A small helical binder has to hold a protein surface that mixes greasy side chains, exposed backbone and polar groups that are already well served by water. Burying the nonpolar parts is favorable, but each polar group covered along the way needs a new partner, and each side chain must fit the space available. Here the surface belongs to a YciI family protein from Luteolibacter, and the binder is a 71-residue minibinder. All structures and effects are computed, by comparing predicted interfaces, and none is measured.

Target sequence: MQFVLLIIHADPARWNSLTTDQRNEVHEACGVWHQELVDKGVAVHAVGLQAPDTTTVVRQKSGSVIVTDGPFSESKEVIGGFEIIDCASKEEAIAIAGRFPALDAGAVIEVRPTVTGPCKD

Starting binder sequence: MTEEEKALEREYLELAEKLAKKFVKEMLERGDYDPRKILSVVQFIFMPAMNGFYAQLEEIRRQRRERRRRQ

A model of the two together, with the target as the first chain:
Amino acid sequence: MQFVLLIIHADPARWNSLTTDQRNEVHEACGVWHQELVDKGVAVHAVGLQAPDTTTVVRQKSGSVIVTDGPFSESKEVIGGFEIIDCASKEEAIAIAGRFPALDAGAVIEVRPTVTGPCKD
Amino acid sequence: MTEEEKALEREYLELAEKLAKKFVKEMLERGDYDPRKILSVVQFIFMPAMNGFYAQLEEIRRQRRERRRRQ
């Protein structure tokens, strides 16, 4: 089963309160976490995203394409990236997400199952 | 970016490079030569480096604005 883990910077002030050594430890621990997923064949794909101020929104209004700067959502929480994992169950996906070291440093993970199968009659 | 901001970016990227080399070396020592797995590890390590740099950059710029208001 495939799940998206949306990695969300929910508390940037918490991240910024850490020392340089603490940030480096979190960064290395996240690498260990990801390496374990790779070694188990669970990691499918991971993408990091730049900050929301780099966002361009494209929409259609009255038959015209409208392009604006800034995020579509006015949410205070920032999506920092995502990972797609392939594991046996949602319970396993939650356990994997729960071990993400940056949860202690202001991150949150949203676990969402994908629409992954062929069309089922 | 200022010279201070560029130096901060270099710190994040240098750590990411060091960690990427460490993880890749460990993979090769275990006999794992799969280039897709190696690329995944490298790409993942650089992902949080840039996010971390941006979070700190915003704080540096916020502090500069606060100092100007107090003067």

The binder meets the target with two helices. Its first helix lies along the target helix that carries H27, E28 and Q35, where binder K22 pairs with target E28 and binder R30 with target D39. Its second helix reaches past target H34 to the strands bearing V47, G48 and G80. Every mutation is in the binder, and each variant is built on the best design so far and compared with it.

The first variant, A49S, gives a large increase in predicted affinity. This second-helix position only grazes target H27, whether it holds alanine or serine, and the new hydroxyl gains no evident partner. Elsewhere, binder I45 comes to rest against target H27, while binder F23 loses contact with target Q35 and binder Q56 loses its hydrogen bond to target R23. The helix may settle a little differently, but these contacts do not explain so large a gain. S49 is carried forward.

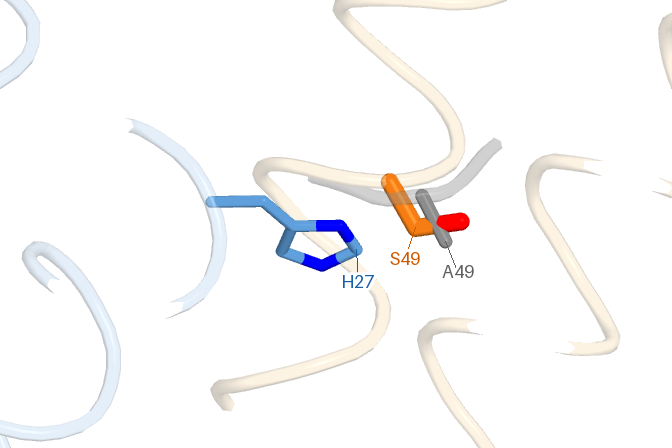
Binder A49S beside target H27, with the old side chain in gray, the new one in orange and target residues in blue. Only one of the repeated predictions is pictured each time, with dashes for its possible hydrogen bonds; a bond that most other predictions lack is treated as absent in the text.

F44Y is expected to hurt badly. Binder F44, in the second helix, lies against target C30, W33 and H34, a sulfur atom and two rings that suit a nonpolar aromatic partner. With tyrosine the binder can no longer be placed reliably, so there are no new contacts to interpret. One possibility is that the added hydroxyl is hard to accommodate here. Phenylalanine stays.

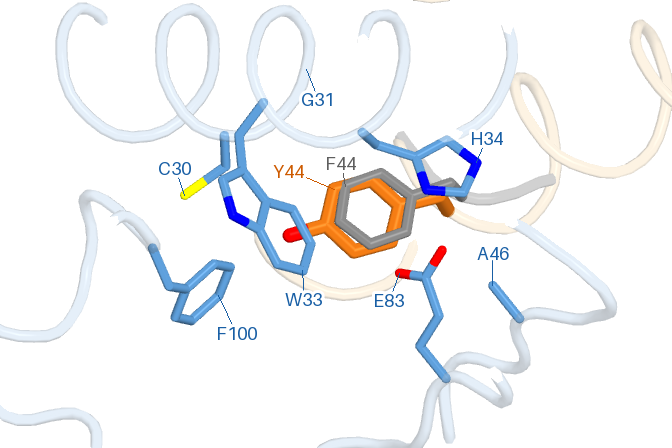
Binder F44Y with target C30, W33, H34 and F100 among the surrounding residues.

With M27T, predicted affinity decreases sharply. Methionine in the first helix rests against target Q35, and threonine forms a hydrogen bond to that residue instead. Binder N51 also loses a hydrogen bond to target H9, and binder Q56 its contact with target R23. Threonine is shorter and, being branched at its beta carbon, less suited to a helix, which may outweigh the new bond. M27 is retained.

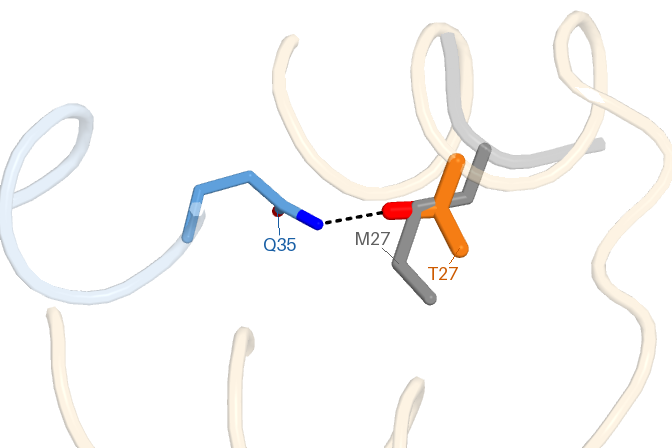
Binder M27T beside target Q35.

K22P is also expected to hurt severely. The lysine makes a salt bridge with target E28, whereas the proline variant yields no trustworthy model of the complex. Proline removes the positive charge and lacks the backbone NH needed within a helix. The loss could therefore reflect a disturbed first helix as well as a missing ion pair, and K22 remains.

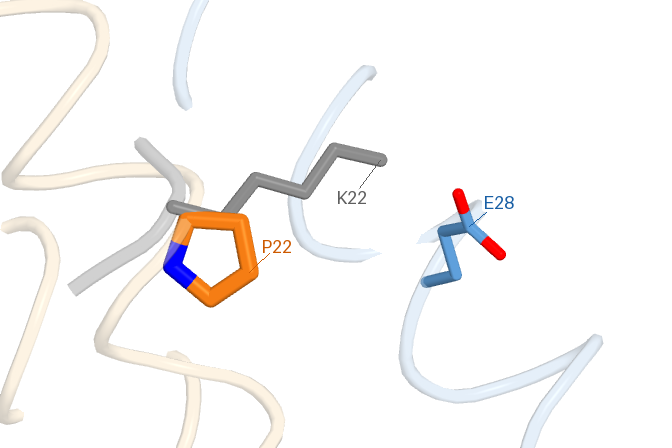
Binder K22P beside target E28.

P48M increases predicted affinity. Proline in the second helix touches target H27 and C30. Methionine keeps the contact with C30, reaches target F100 and makes a backbone hydrogen bond with target H27. Around it, binder Y12 moves from target W15 to H27, binder I45 leaves that histidine, and binder F23 and E59 pick up target Q35 and A13, respectively. A flexible nonpolar chain plausibly fills this space better, and removing proline may also regularize the helix. The best design so far now carries S49 and M48.

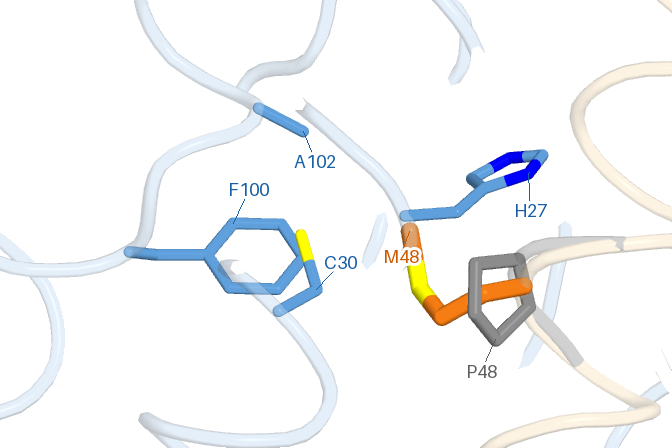
Binder P48M with target H27, C30, F100 and A102.

E59W leaves predicted affinity essentially unchanged. Both side chains lie against target A13 and N16, and binder A55 loses its contact with target P12. The large indole finds no additional partner, which suggests that this part of the second helix offers little for it to bury. E59 is kept.

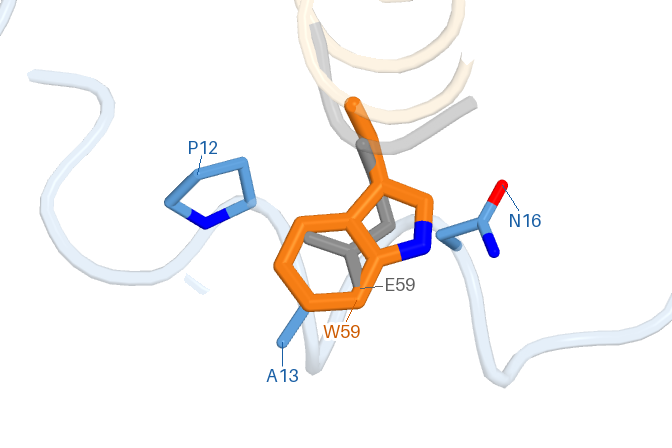
Binder E59W near target P12, A13 and N16.

F44Y, now made in the design containing M48, decreases predicted affinity. This time the complex can be modelled, and tyrosine touches the same target C30, W33 and H34 as phenylalanine. Other contacts shift: binder V41 moves from target V38 to Q35, binder A55 moves from target P12 to H9, and binder M47 gains target A46. The hydroxyl gains no evident hydrogen bond, so it may cost desolvation or space without any return. F44 stays.

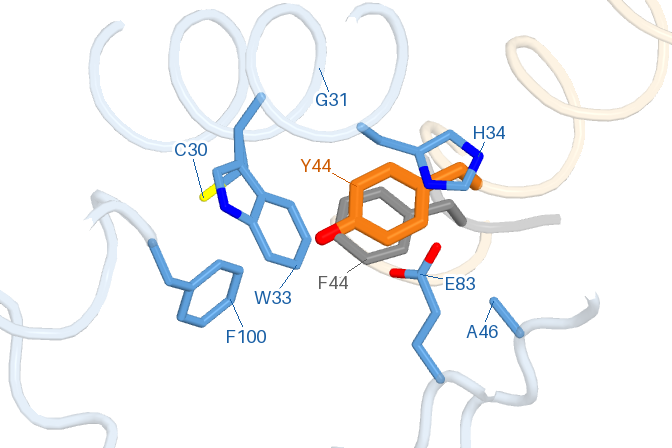
Binder F44Y in the M48 background, with nearby target residues including C30, W33 and H34.

F23H is expected neither to help nor to hurt. Histidine covers the same target G31, V32 and Q35 as the first-helix phenylalanine and adds a hydrogen bond to Q35. Binder Y12 regains target W15, but the salt bridge from binder K22 to target E28 and the hydrogen bond from binder S40 to target H34 disappear. Either flat ring seems able to lie over the space left by the target's glycine. The design keeps F23.

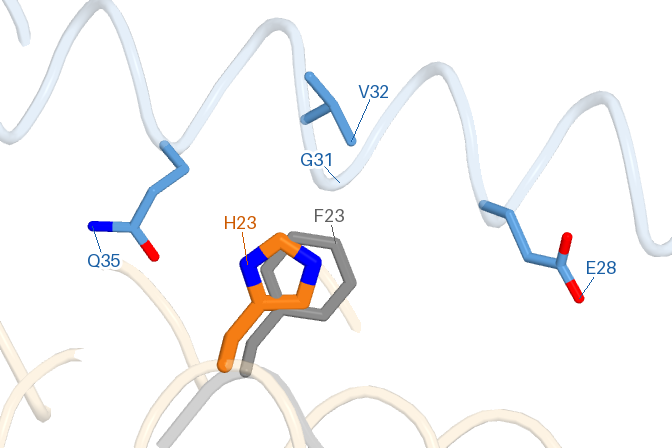
Binder F23H with target E28, G31, V32 and Q35.

The next variant combines K37P, M48Q and A55R, and predicted affinity falls steeply. Proline at 37 nearly loses the lysine's contact with target V38. Glutamine at 48 preserves methionine's contacts but puts a polar amide beside target C30 and F100. Arginine at 55 keeps alanine's contacts with target P12 and W15, and adds a hydrogen bond to target H9 and a backbone hydrogen bond with target N16. Helix strain, a buried amide or a confined charge could each contribute, and the variant cannot distinguish among them. None of the three is adopted.

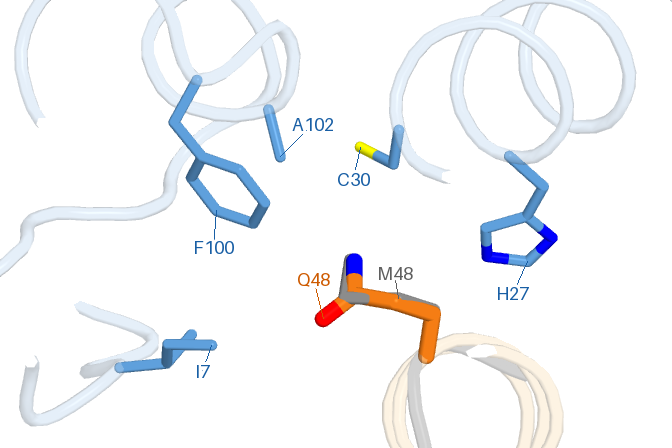
Binder M48Q, one of three mutations in this variant, with target I7, H27, C30, F100 and A102.

G52Y is expected to hurt greatly. The glycine, in the second helix, makes a backbone hydrogen bond with target W15. Tyrosine replaces this with side-chain contacts to target H9 and W15, and binder M48 loses its backbone hydrogen bond with target H27. The loss of both bonds suggests that the helix must approach closely here and that a bulky ring wedges it away. G52 is retained.

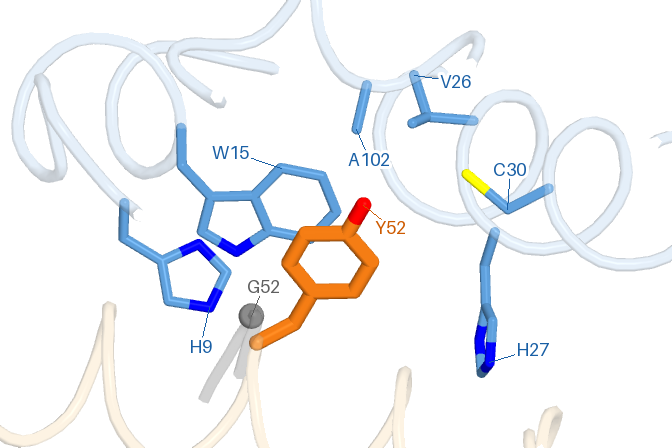
Binder G52Y with target H9, W15, H27 and neighboring residues.

For F44M, predicted affinity decreases. Methionine still touches target H34 and reaches target E83, but it gives up C30 and W33. Binder A55 gains a backbone hydrogen bond with target N16, while binder E59 leaves target A13. Together with the tyrosine results, this suggests that the site favors a broad ring with no polar tip, and that hydrophobicity alone is not enough. Phenylalanine again stays.

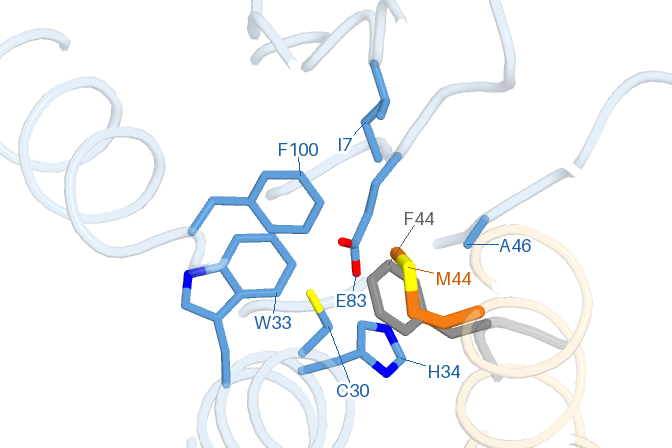
Binder F44M with surrounding target residues including C30, W33, H34 and E83.

F23S is expected to hurt. Serine scarcely reaches target Q35 and no longer covers target G31 or V32, and binder S40 loses its hydrogen bond to target H34. Histidine also lost that bond without a net penalty, so the missing ring is the likelier cause. Position 23 appears to tolerate polarity provided that the surface stays covered. F23 remains.

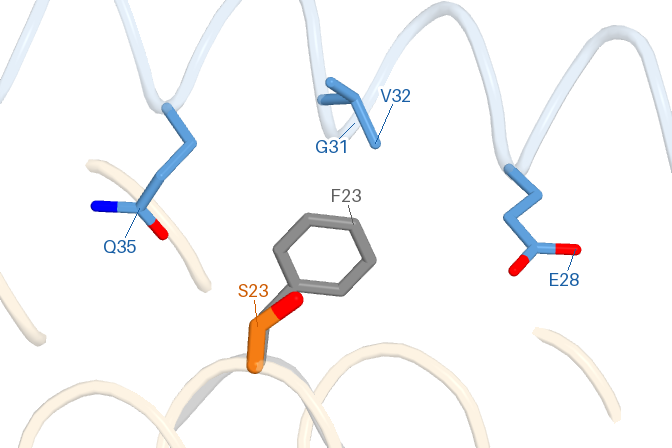
Binder F23S with target E28, G31, V32 and Q35.

S40T makes no appreciable difference to predicted affinity. Serine in the second helix forms a hydrogen bond to target H34, while threonine instead rests against target H45. A small polar contact seems to be exchanged for a packing contact of similar value, and S40 is kept.

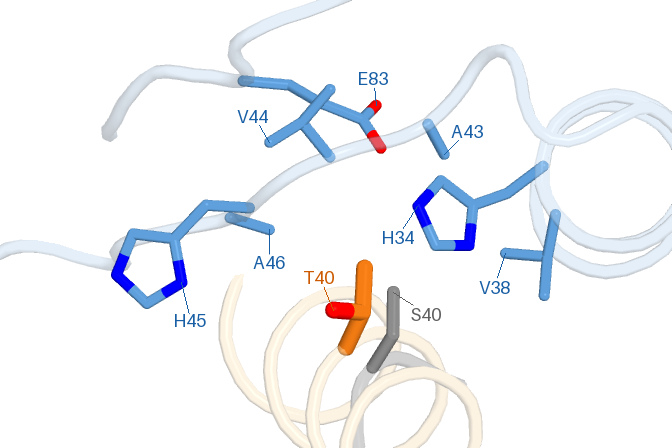
Binder S40T with nearby target residues including H34, V38 and H45.

Y54F is likewise predicted to be neutral. Both rings lie against target Q50 and A51, in a loop next to the binder's second helix. The hydroxyl thus seems to matter little at 54, whereas adding one at 44 was costly. The same chemical group can have very different effects in different surroundings. Y54 stays.

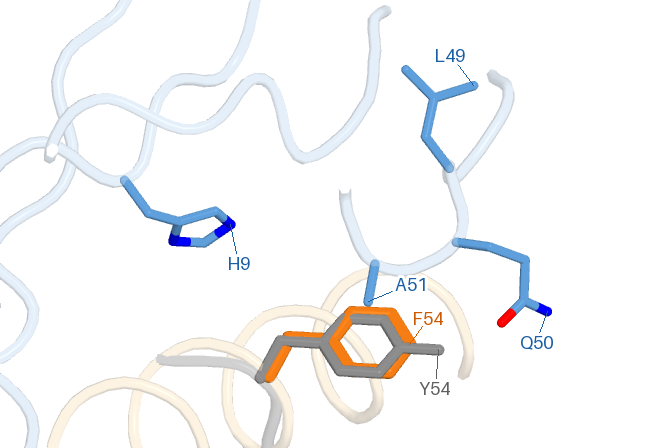
Binder Y54F with target H9, L49, Q50 and A51.

With L15I, predicted affinity holds steady. Leucine and isoleucine at this first-helix position both touch target N24. A nonpolar chain resting against a polar amide probably has no tight shape requirement, so moving its branch changes little. Leucine is kept.

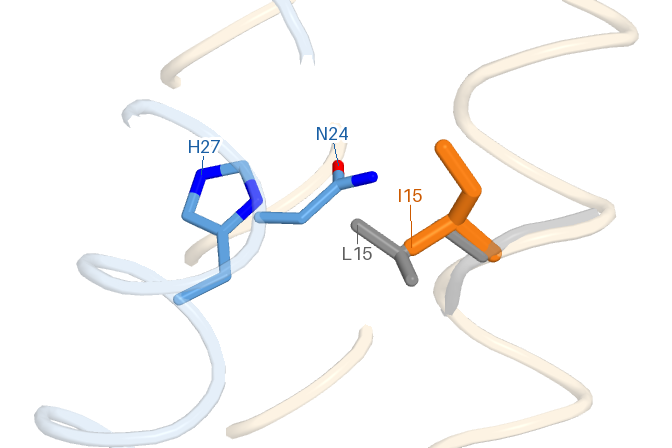
Binder L15I beside target N24 and H27.

Q43Y is expected to have little effect. Glutamine in the second helix only brushes target A46, while tyrosine lies against target A46 and V47 and forms a hydrogen bond to the backbone of target G48. Binder R61 gains a salt bridge with target D53, and binder A55 loses target P12. The contacts do not show why this richer interface brings no gain, and Q43 remains.

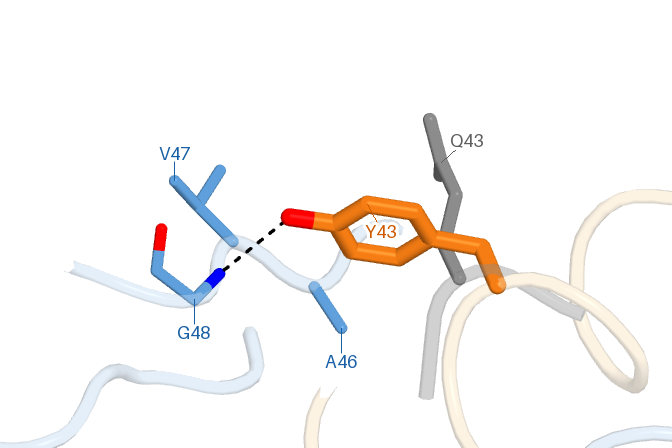
Binder Q43Y with target A46, V47 and G48.

The next variant combines L15G, M47F and A55L, and predicted affinity increases. Glycine at 15 gives up the contact with target N24. At binder position 47, methionine touches target G48 and G81, and phenylalanine extends this footprint to target I7, V47 and G80. Glycines leave a strand surface open, which suits a flat ring. Leucine at 55 keeps alanine's contacts with target P12 and W15, adds target H9 and V78, and makes a backbone hydrogen bond with target N16.

Binder Q56 also regains target R23 and binder S40 gains a backbone hydrogen bond with target H34, while binder V41 and E59 lose target V38 and A13, respectively. Fuller nonpolar packing at 47 and 55 is a plausible source of the gain, but no individual mutation can be credited. All three enter the best design so far.

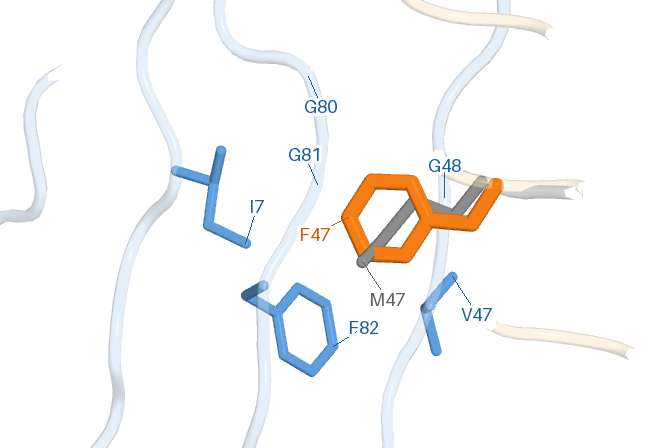
Binder M47F, one of three mutations in this variant, with target I7, V47, G48, G80, G81 and F82.

Q56E leaves predicted affinity about where it was. Glutamine lies against target R23 and forms a hydrogen bond to it, and glutamate makes a salt bridge instead. Binder Y12 meanwhile loses its hydrogen bond to target W15. That loss, or the cost of drawing two charges out of water, may offset the ion pair. Q56 is retained.

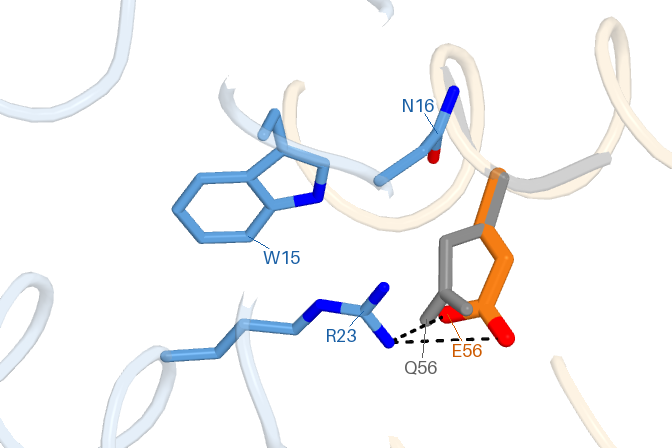
Binder Q56E with target W15, N16 and R23.

Together, Y12W, F44M and E59P are expected to hurt. Tryptophan in the first helix touches target W15, R23 and H27 but lacks tyrosine's hydrogen bond to W15. Methionine at 44 again loses target C30 and W33, and proline at 59 almost leaves target N16. Binder Q56 loses target R23, although binder M48 and R62 gain contacts with target H27 and K76, respectively. F44M was unfavorable alone in an earlier design and probably contributes, but the effects of the other two are unresolved. None is carried forward.

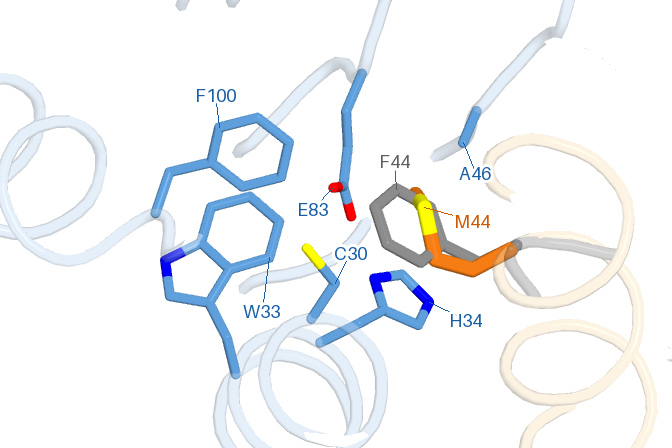
Binder F44M, one of three mutations in this variant, with target residues including C30, W33, H34 and F100.

The best design overall carries L15G, M47F, P48M, A49S and A55L. Its predicted affinity is far higher than that of the starting binder, and its interface is modelled with confidence.

Final binder sequence: MTEEEKALEREYLEGAEKLAKKFVKEMLERGDYDPRKILSVVQFIFFMSMNGFYLQLEEIRRQRRERRRRQ

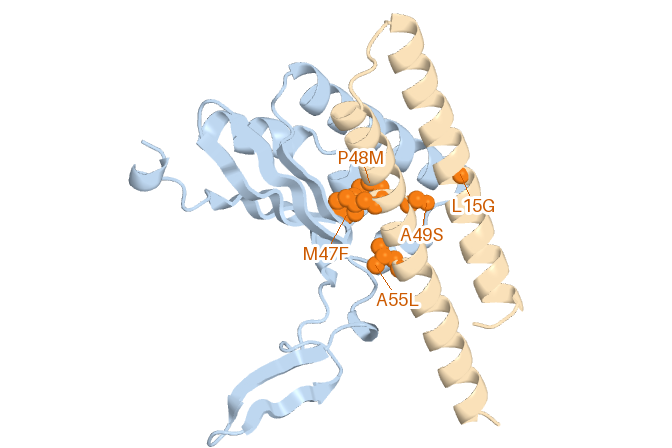
The final complex, with the target in pale blue, the binder in pale orange and the side chains that differ from the start as orange spheres.

Against this target, the predictions favor a closely seated second helix with well-fitted nonpolar side chains. They support phenylalanine at binder position 44 against target C30, W33 and H34, methionine at 48 toward target F100, and glycine at 52 beside target W15. Serine at 49 is strongly favored, though the reason is unclear. Phenylalanine at 47 over the glycine-rich strands and leucine at 55 near target P12 and V78 are supported only as a group with G15. On the first helix, the predictions favor a ring at 23 over target G31 and V32, methionine at 27 against target Q35, and keeping lysine at 22 opposite target E28.

Binder positions 15, 40, 43, 54, 56 and 59 accept the single substitutions tried with little predicted change. The changes to avoid are tyrosine or methionine at 44, a bulky ring at 52, a small side chain at 23, threonine at 27 and proline at 22. Added hydrogen bonds and salt bridges do not by themselves raise predicted affinity here, so the predictions favor securing the fit of the two helices before adding polar contacts.